Side-chain requirements of a nanobody designed against a Pseudomonas HigA antitoxin

The target was a HigA family addiction module antitoxin from Pseudomonas, possibly a single domain of the full protein.

Target sequence: MKHSHPGPLLTRRYLEPLGLKAQDLAVAMGISKSQLSRVLNGKCAITADVALRLEFVLGASAEMWMNVQREHDLAVSREGFDASKLTCLTHLWNDKGLEGEGSK

Starting nanobody (VHH) sequence: QVQLVESGGGLVQPGGSLRLSCVDSRSISDETIGNWYRQAPGKERELVAALFLHDQTVYADSVKGRFTISRDNAKNTVYLQMRDLKPEDTAVYYCNLLDTVTQELSPWGQGTQVTVSS

Modelled complex:
């Protein structure tokens, strides 16, 4: 999987180098240890609220956290994505500029 | 070479007070996270106090109410004020500083010895 959950990134880039335990960061963020632990273990998403708390406490931008989460969510969803019952509509507007092509 | 220097340790009787200082040749600002750790012989290093951004502080349970971490940007210093010292506080005390703008962590210094005994 190319895009890891942001939780392990937070552990690797912040908790480990600073010698901090999950409880220490949770207290600083004003959230429960259990809530933070679920994020760290990849069991729930970083929400915008959590991303803002991380920015406030650690300085890493909330946008960065949300982008890592977004990339992870799409990678997971793409792995299971099934288009077999969907209809591609791009044909309706892609033929307009090339009248000699016809439908393929 | 950038050097982080801990100072202010010494020998003190139980119930006494000390103030440790952490000075780095680089600037300390509101964007600096500062931590104090301690390591007793044969034990792992443990967090004592952390100062996150916006004055958010965290303390180990064993030191709550007795120790206070603070920062003085004008003096380029992070402090650990220790009060009501106990023999179990005996350790070498270390700090580290993380500049959250550059993501640079200060190198470890030599630490400062705190010894609490009668």
């Amino acid at each position: 999987m190319k895009h890891s959950h942001p939780g392990p990134l937070l552990t690797r880039r912040y908790l480990e180098p600073l010698g901090l335990k999950a409880q220490d960061l949770a207290v600083a963020m004003g959230i429960s240890k259990s809530q933070l632990s679920r994020v760290l273990n990849g069991k729930c998403a970083i929400t915008a609220d959590v991303a803002l708390r991380l920015e406030f406490v650690l300085g890493a931008s909330a946008e960065m956290w949300m982008n890592v989460q977004r990339e992870h969510d799409l990678a997971v969803s793409r792995e299971g994505f099934d288009a077999s019952k969907l209809t591609c509509l791009t044909h309706l507007w892609n033929d307009k500029g090339l009248e000699g092509e016809g439908s393929k | 070479q950038v050097q982080l220097v801990e100072s202010g340790g010494g020998l003190v009787q139980p119930g006494g007070s000390l103030r440790l200082s952490c000075v780095d040749s680089r600037s300390i600002s509101d964007e600096t996270i500062g931590n104090w750790y301690r390591q007793a012989p044969g034990k792992e290093r443990e967090l004592v106090a952390a100062l996150f951004l916006h004055d958010q502080t965290v303390y180990a349970d064993s030191v709550k109410g007795r120790f206070t971490i603070s920062r003085d940007n004008a003096k380029n210093t992070v402090y650990l004020q220790m009060r009501d010292l106990k023999p179990e506080d005996t350790a070498v005390y270390y700090c580290n500083l993380l500049d959250t703008v550059t993501q640079e962590l200060s190198p470890w210094g030599q630490g400062t010895q705190v010894t609490v005994s009668s």

The site comprised two largely helical stretches of the target, Arg13 to Ala28 and Glu55 to Ala60, each including loop residues. Both chains were numbered sequentially, without an antibody convention. All structures and outcomes were computed, and none came from an assay. Each design was compared with the parent sequence, meaning the best one at that point. Mutations always refer to the nanobody, which began without a reliably modelled binding pose.

1. Variant L98E, in CDR3, was predicted to lower affinity. Neither it nor the parent sequence adopted a reliable pose, so no contact could explain the cost of exchanging a hydrophobic side chain for an acidic one. Leu98 was retained.

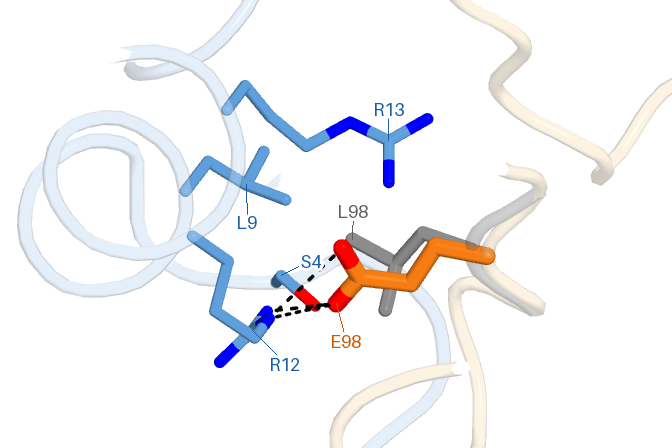
L98E near target Ser4, Leu9, Arg12 and Arg13, with the old binder laid onto the new pose, the old side chain gray, the new one orange and target residues blue. Each close-up shows one of several predicted models, with close polar atoms joined by dashes; the text counts only contacts that most of the models share.

2. Next, T100G in CDR3 was examined, and predicted binding was diminished by it. Glycine removed the side chain and would have loosened the loop, but the placement of the nanobody remained uncertain, leaving no structural explanation. Thr100 was kept.

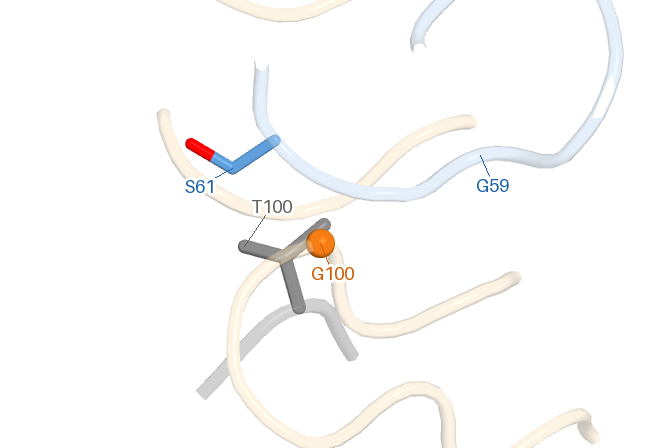
T100G near target Gly59 and Ser61, with the old binder laid onto the new pose.

3. For Q56I, in CDR2, the prediction was a large improvement. A defined pose emerged, with Ile56 lying against target Ala28 and Phe56. These nonpolar neighbors plausibly suited a branched hydrocarbon better than the glutamine amide, which is costly to bury without hydrogen-bond partners. This design became the parent sequence.

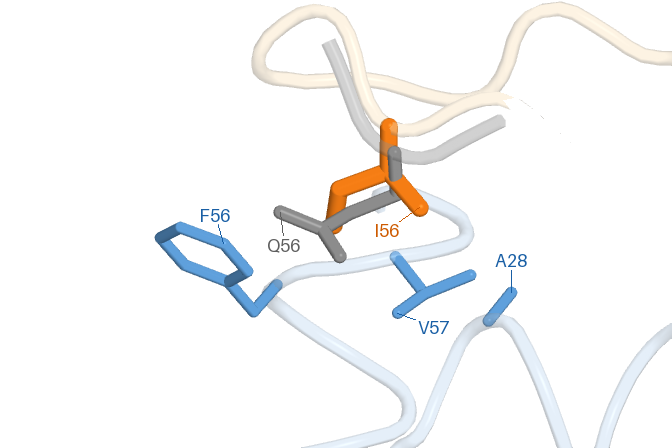
Q56I with target Ala28, Phe56 and Val57.

4. Modelled binding under T100K was impaired. Thr100 had grazed target Leu58 and Gly59, whereas lysine grazed only Leu58 and found no partner for its charge. Nanobody His54 gained a hydrogen bond to the backbone of target Phe56, but the mutation was still discarded.

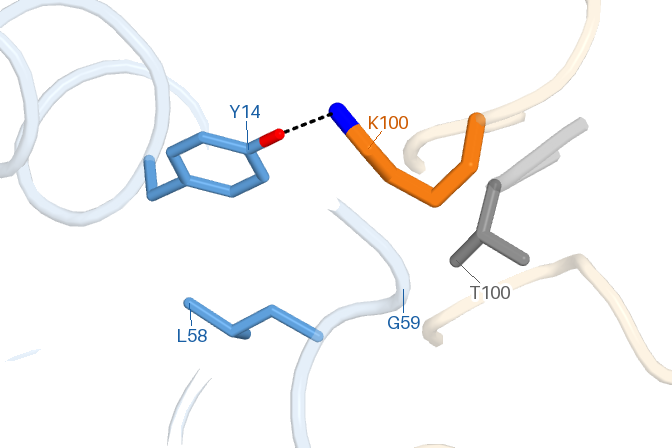
T100K with target Tyr14, Leu58 and Gly59.

5. I56L was predicted to disfavor complex formation. Leucine stayed against target Phe56 but traded Ala28 for Val57, and the His54 hydrogen bond appeared again. Because the two isomers are similarly hydrophobic, shape probably mattered, with the β-branched isoleucine fitting better beside Ala28. Ile56 was retained.

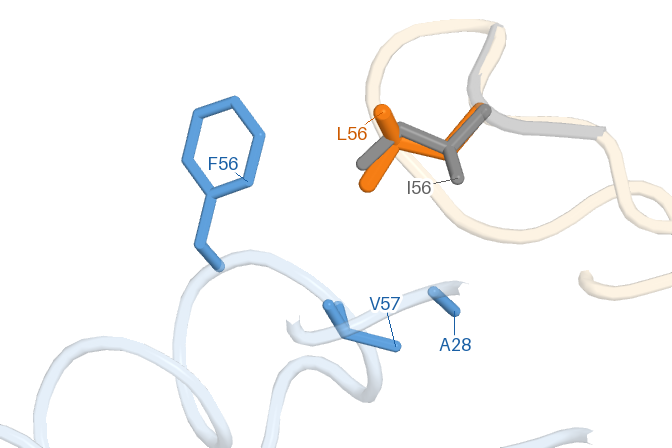
I56L with target Ala28, Phe56 and Val57.

6. Variant T100F was computed to be strongly affinity-lowering. Where threonine had sat lightly against target Leu58 and Gly59, phenylalanine left the complex without a dependable pose. Together with the lysine result, this suggested little room for a large side chain at this point of CDR3. The parent sequence was unchanged.

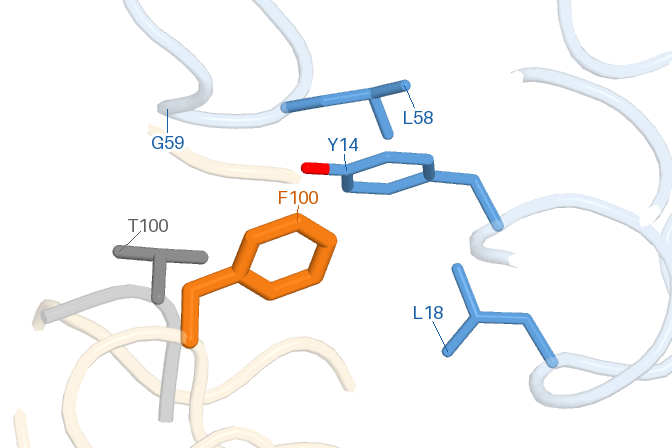
T100F with target Tyr14, Leu18, Leu58 and Gly59.

7. The pair A50I+L98T, spanning CDR2 and CDR3, greatly diminished predicted binding. Ile50 pressed against target Leu20, which alanine had only brushed, and Thr98 still met target Leu18. However, nanobody framework residues Tyr37 and Leu47 lost their packing on target Gly19 and Leu20, respectively, although the His54 hydrogen bond formed. Extra bulk at 50 may have displaced the framework, or polarity at 98 may have suited Leu18 poorly. The effects could not be separated, and neither mutation was kept.

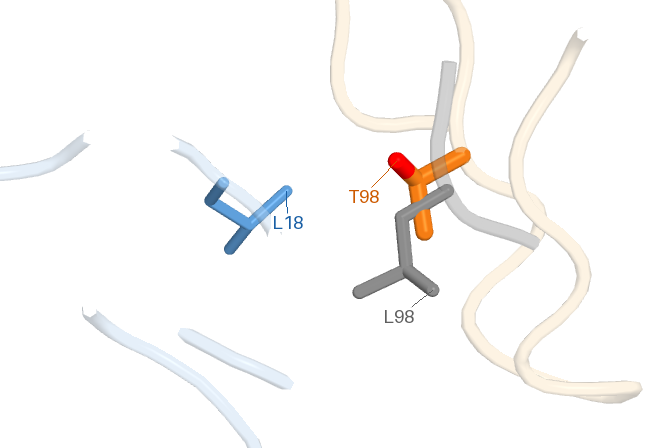
L98T with target Leu18.

8. For F52Y, in CDR2, the prediction was a severe impairment. Phe52 had rested among target Leu20, Ala28, Val57 and Leu58, a hydrophobic cluster joining both stretches of the site. With tyrosine, no reliable pose was obtained. The cluster presumably had neither space nor a polar partner for the added hydroxyl, and Phe52 was retained.

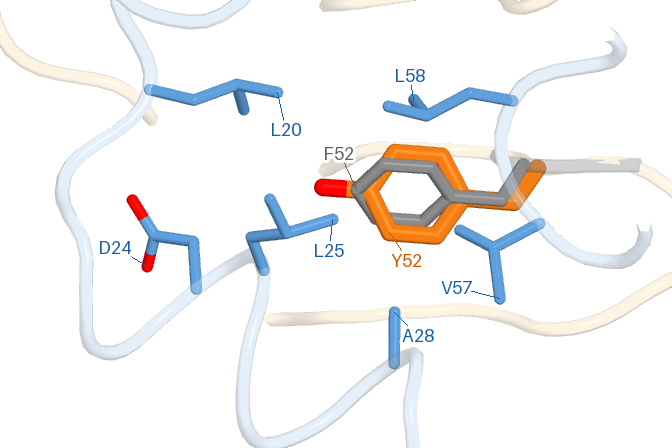
F52Y laid onto the earlier design's pose, with target Leu20, Asp24, Leu25, Ala28, Val57 and Leu58.

9. Modelled binding under N35V, in CDR1, was improved. Asparagine had made only glancing contact with target Leu18 and Leu20, whereas valine packed against Leu18. Nanobody Ile33 also settled onto Leu18, and His54 bonded to the target Phe56 backbone. Since that bond had also accompanied unfavorable mutations, the likelier explanation was better nonpolar coverage of Leu18 by a side chain of similar size. N35V joined Q56I in the parent sequence.

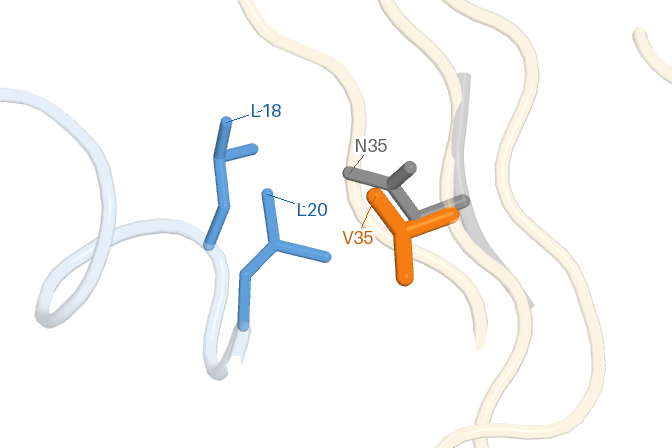
N35V with target Leu18 and Leu20.

10. L53F, in CDR2, was expected to disfavor complex formation. Like leucine, phenylalanine formed a main-chain hydrogen bond with target Val57 and lay against Val57 and Leu58, and it additionally reached Gly59. Nanobody Ile56 gained contact with Val57, but Thr100 lost its packing on Leu58. The ring may have disturbed the neighboring CDR3 enough to outweigh its wider coverage. Leu53 was kept.

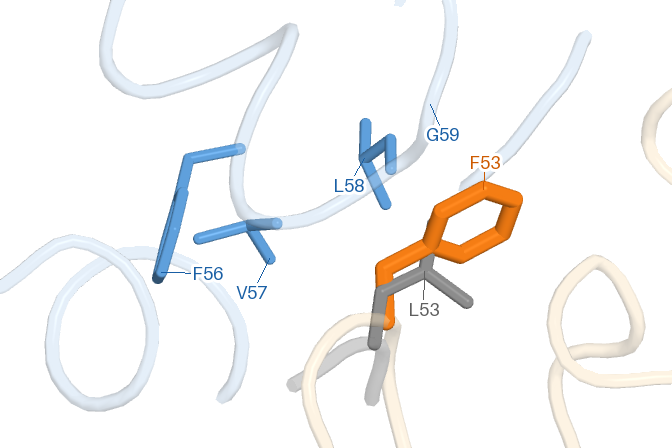
L53F with target Phe56, Val57, Leu58 and Gly59.

11. Variant L98V+L105Y, with both mutations in CDR3, was predicted to lower affinity. Leu98 had bridged target Tyr14 and Leu18, but the shorter valine reached only Leu18. Tyr105 preserved the contact with target Pro17, added one with Leu18 and hydrogen-bonded to the Arg13 backbone. Losing Tyr14 may have outweighed these gains, although neither mutation was examined alone. Both were discarded.

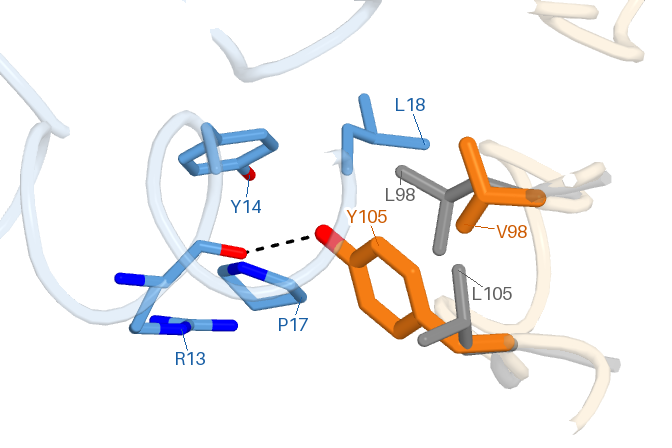
L98V+L105Y with target Arg13, Tyr14, Pro17 and Leu18.

12. Next, E31R+N96H, in CDR1 and CDR3, was examined, and predicted binding was enhanced by it. Position 31 made no persistent target contact as either glutamate or arginine, and His96 merely skimmed target Pro17, as asparagine had. The contacts therefore did not explain the gain, nor could it be assigned to either mutation. Both entered the parent sequence.

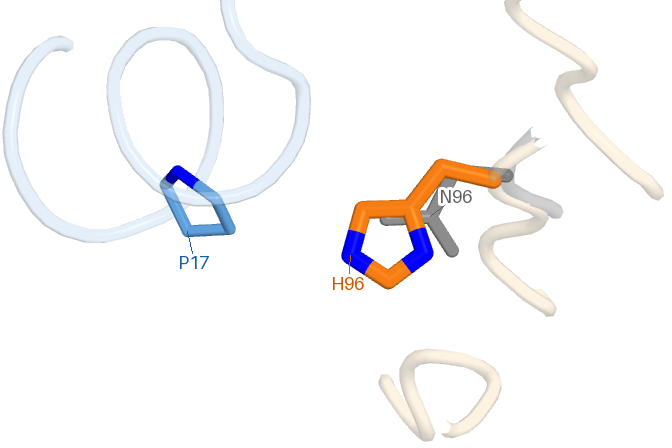
N96H with target Pro17.

13. For T100G, now in this later background, the prediction was an improvement. Threonine had made only marginal contact with target Leu58, whereas the Gly100 backbone hydrogen-bonded to target Tyr14 and to the main chain of Ala60. Nanobody Ile33, Val101 and Gln103 also came to rest on target Tyr14, Gly59 and Arg13, respectively. Removing the side chain apparently let CDR3 approach more closely. The same mutation had been unfavorable in design 2, so its benefit probably required a nanobody already positioned on the site. Gly100 was carried forward.

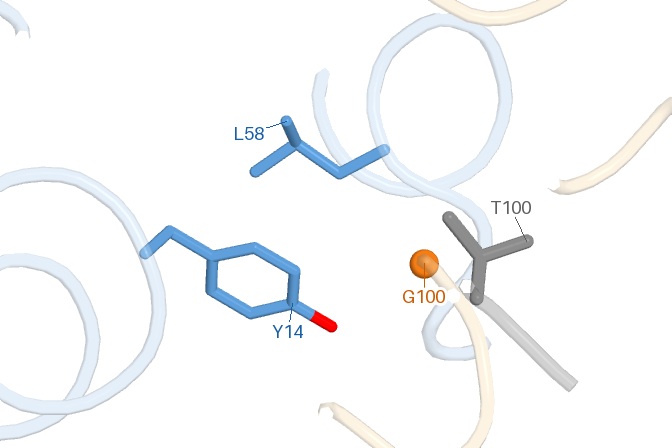
T100G with target Tyr14 and Leu58.

14. Modelled binding under L98W was impaired. Tryptophan contacted target Tyr14 and Leu18, as leucine had, but the surrounding interface loosened. Nanobody Ile33 left Tyr14, Gly100 lost its hydrogen bond to that residue, and Val101 left target Gly59. The bulky indole may have propped the loop away from the surface. Leu98 was retained.

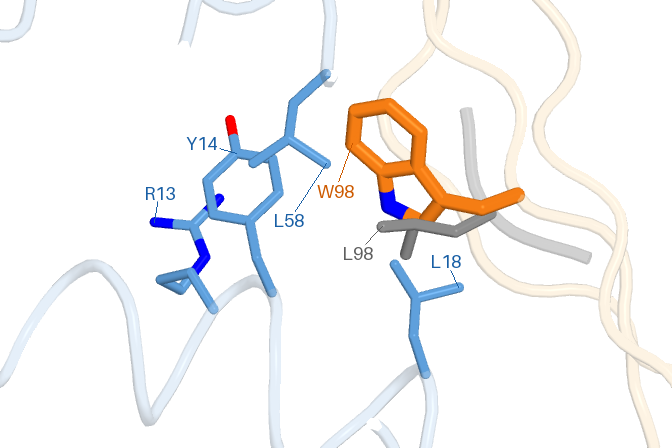
L98W with target Arg13, Tyr14, Leu18 and Leu58.

15. F52W was predicted to disfavor complex formation strongly. Tryptophan kept the contacts of Phe52 with target Leu20, Ala28, Val57 and Leu58 and extended to Leu25, while nanobody Leu105 gained Leu18. Yet Ile33 lost target Tyr14 and Leu18, and Val35 also lost Leu18. The larger ring seemingly pushed CDR1 off its patch, consistent with the tight fit inferred from tyrosine. Phe52 was kept.

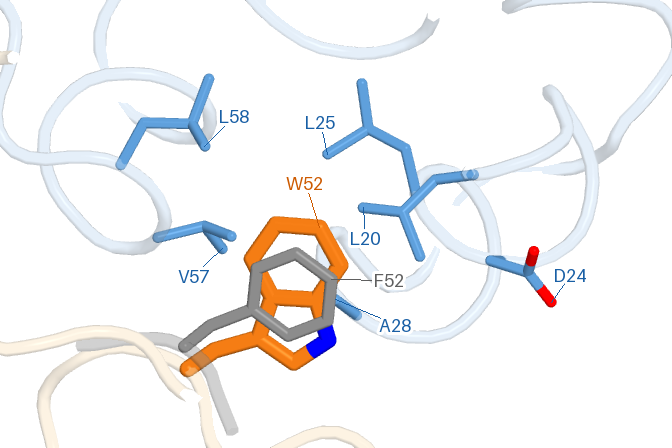
F52W with target Leu20, Asp24, Leu25, Ala28, Val57 and Leu58.

16. Variant L53E was computed to be strongly affinity-lowering. Glutamate retained the main-chain bond with target Val57 and the packing on Val57 and Leu58, but placed a carboxylate against these nonpolar residues. Contacts of nanobody Ile33 and Gly100 with target Tyr14, and of Val101 with Gly59, were lost. As with phenylalanine, a change at 53 appeared to unsettle CDR3, and the mutation was discarded.

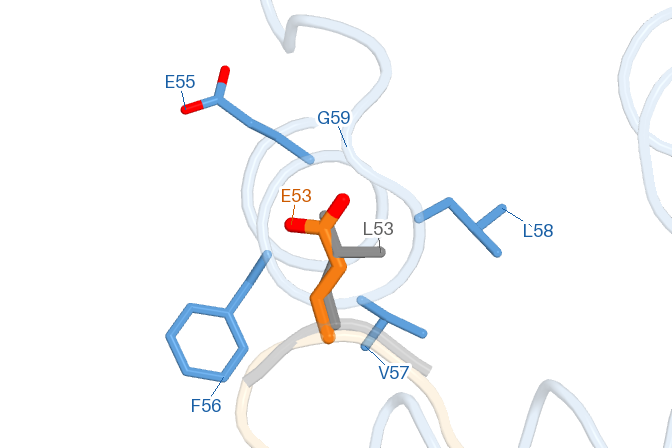
L53E with target Glu55, Phe56, Val57, Leu58 and Gly59.

The best sequence overall was design 13, carrying E31R+N35V+Q56I+N96H+T100G. Its predicted binding was far better than that of the starting nanobody, and its interface was modelled with confidence.

Final sequence: QVQLVESGGGLVQPGGSLRLSCVDSRSISDRTIGVWYRQAPGKERELVAALFLHDITVYADSVKGRFTISRDNAKNTVYLQMRDLKPEDTAVYYCHLLDGVTQELSPWGQGTQVTVSS

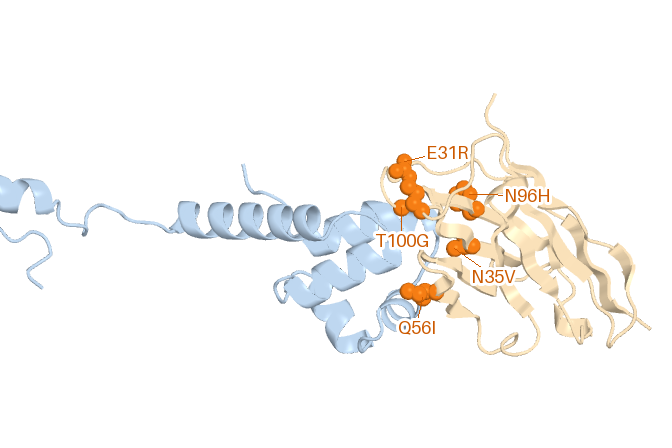
The final complex, with the target pale blue, the binder pale orange and side chains differing from the start shown as orange spheres.

Overall, the predictions favored closely fitted hydrophobic side chains on neighboring nonpolar patches of the target. In CDR2, they preferred phenylalanine at 52 among target Leu20, Ala28, Val57 and Leu58, leucine at 53 over Val57 and Leu58, and isoleucine at 56 against Ala28 and Phe56. Around target Leu18, they preferred valine at 35 and leucine at 98, with Leu98 and nanobody Ile33 also covering Tyr14. Once a pose was established, glycine was favored at 100, where the backbone itself supplied hydrogen bonds. Further hydrogen bonds came from nanobody Tyr37, Leu53 and His54 to the target main chain, and from Gln103 to target Arg13 and Tyr14, although only position 53 among these was varied.

The predictions argued against larger aromatic rings at 52, any of the tested bulkier residues at 53, 98 and 100, and acidic side chains at 53 and 98. A mutation that enlarged its own contact was not favored when its neighbors lost theirs, so the preferred side chain was generally one that covered its patch while leaving the adjacent loops seated.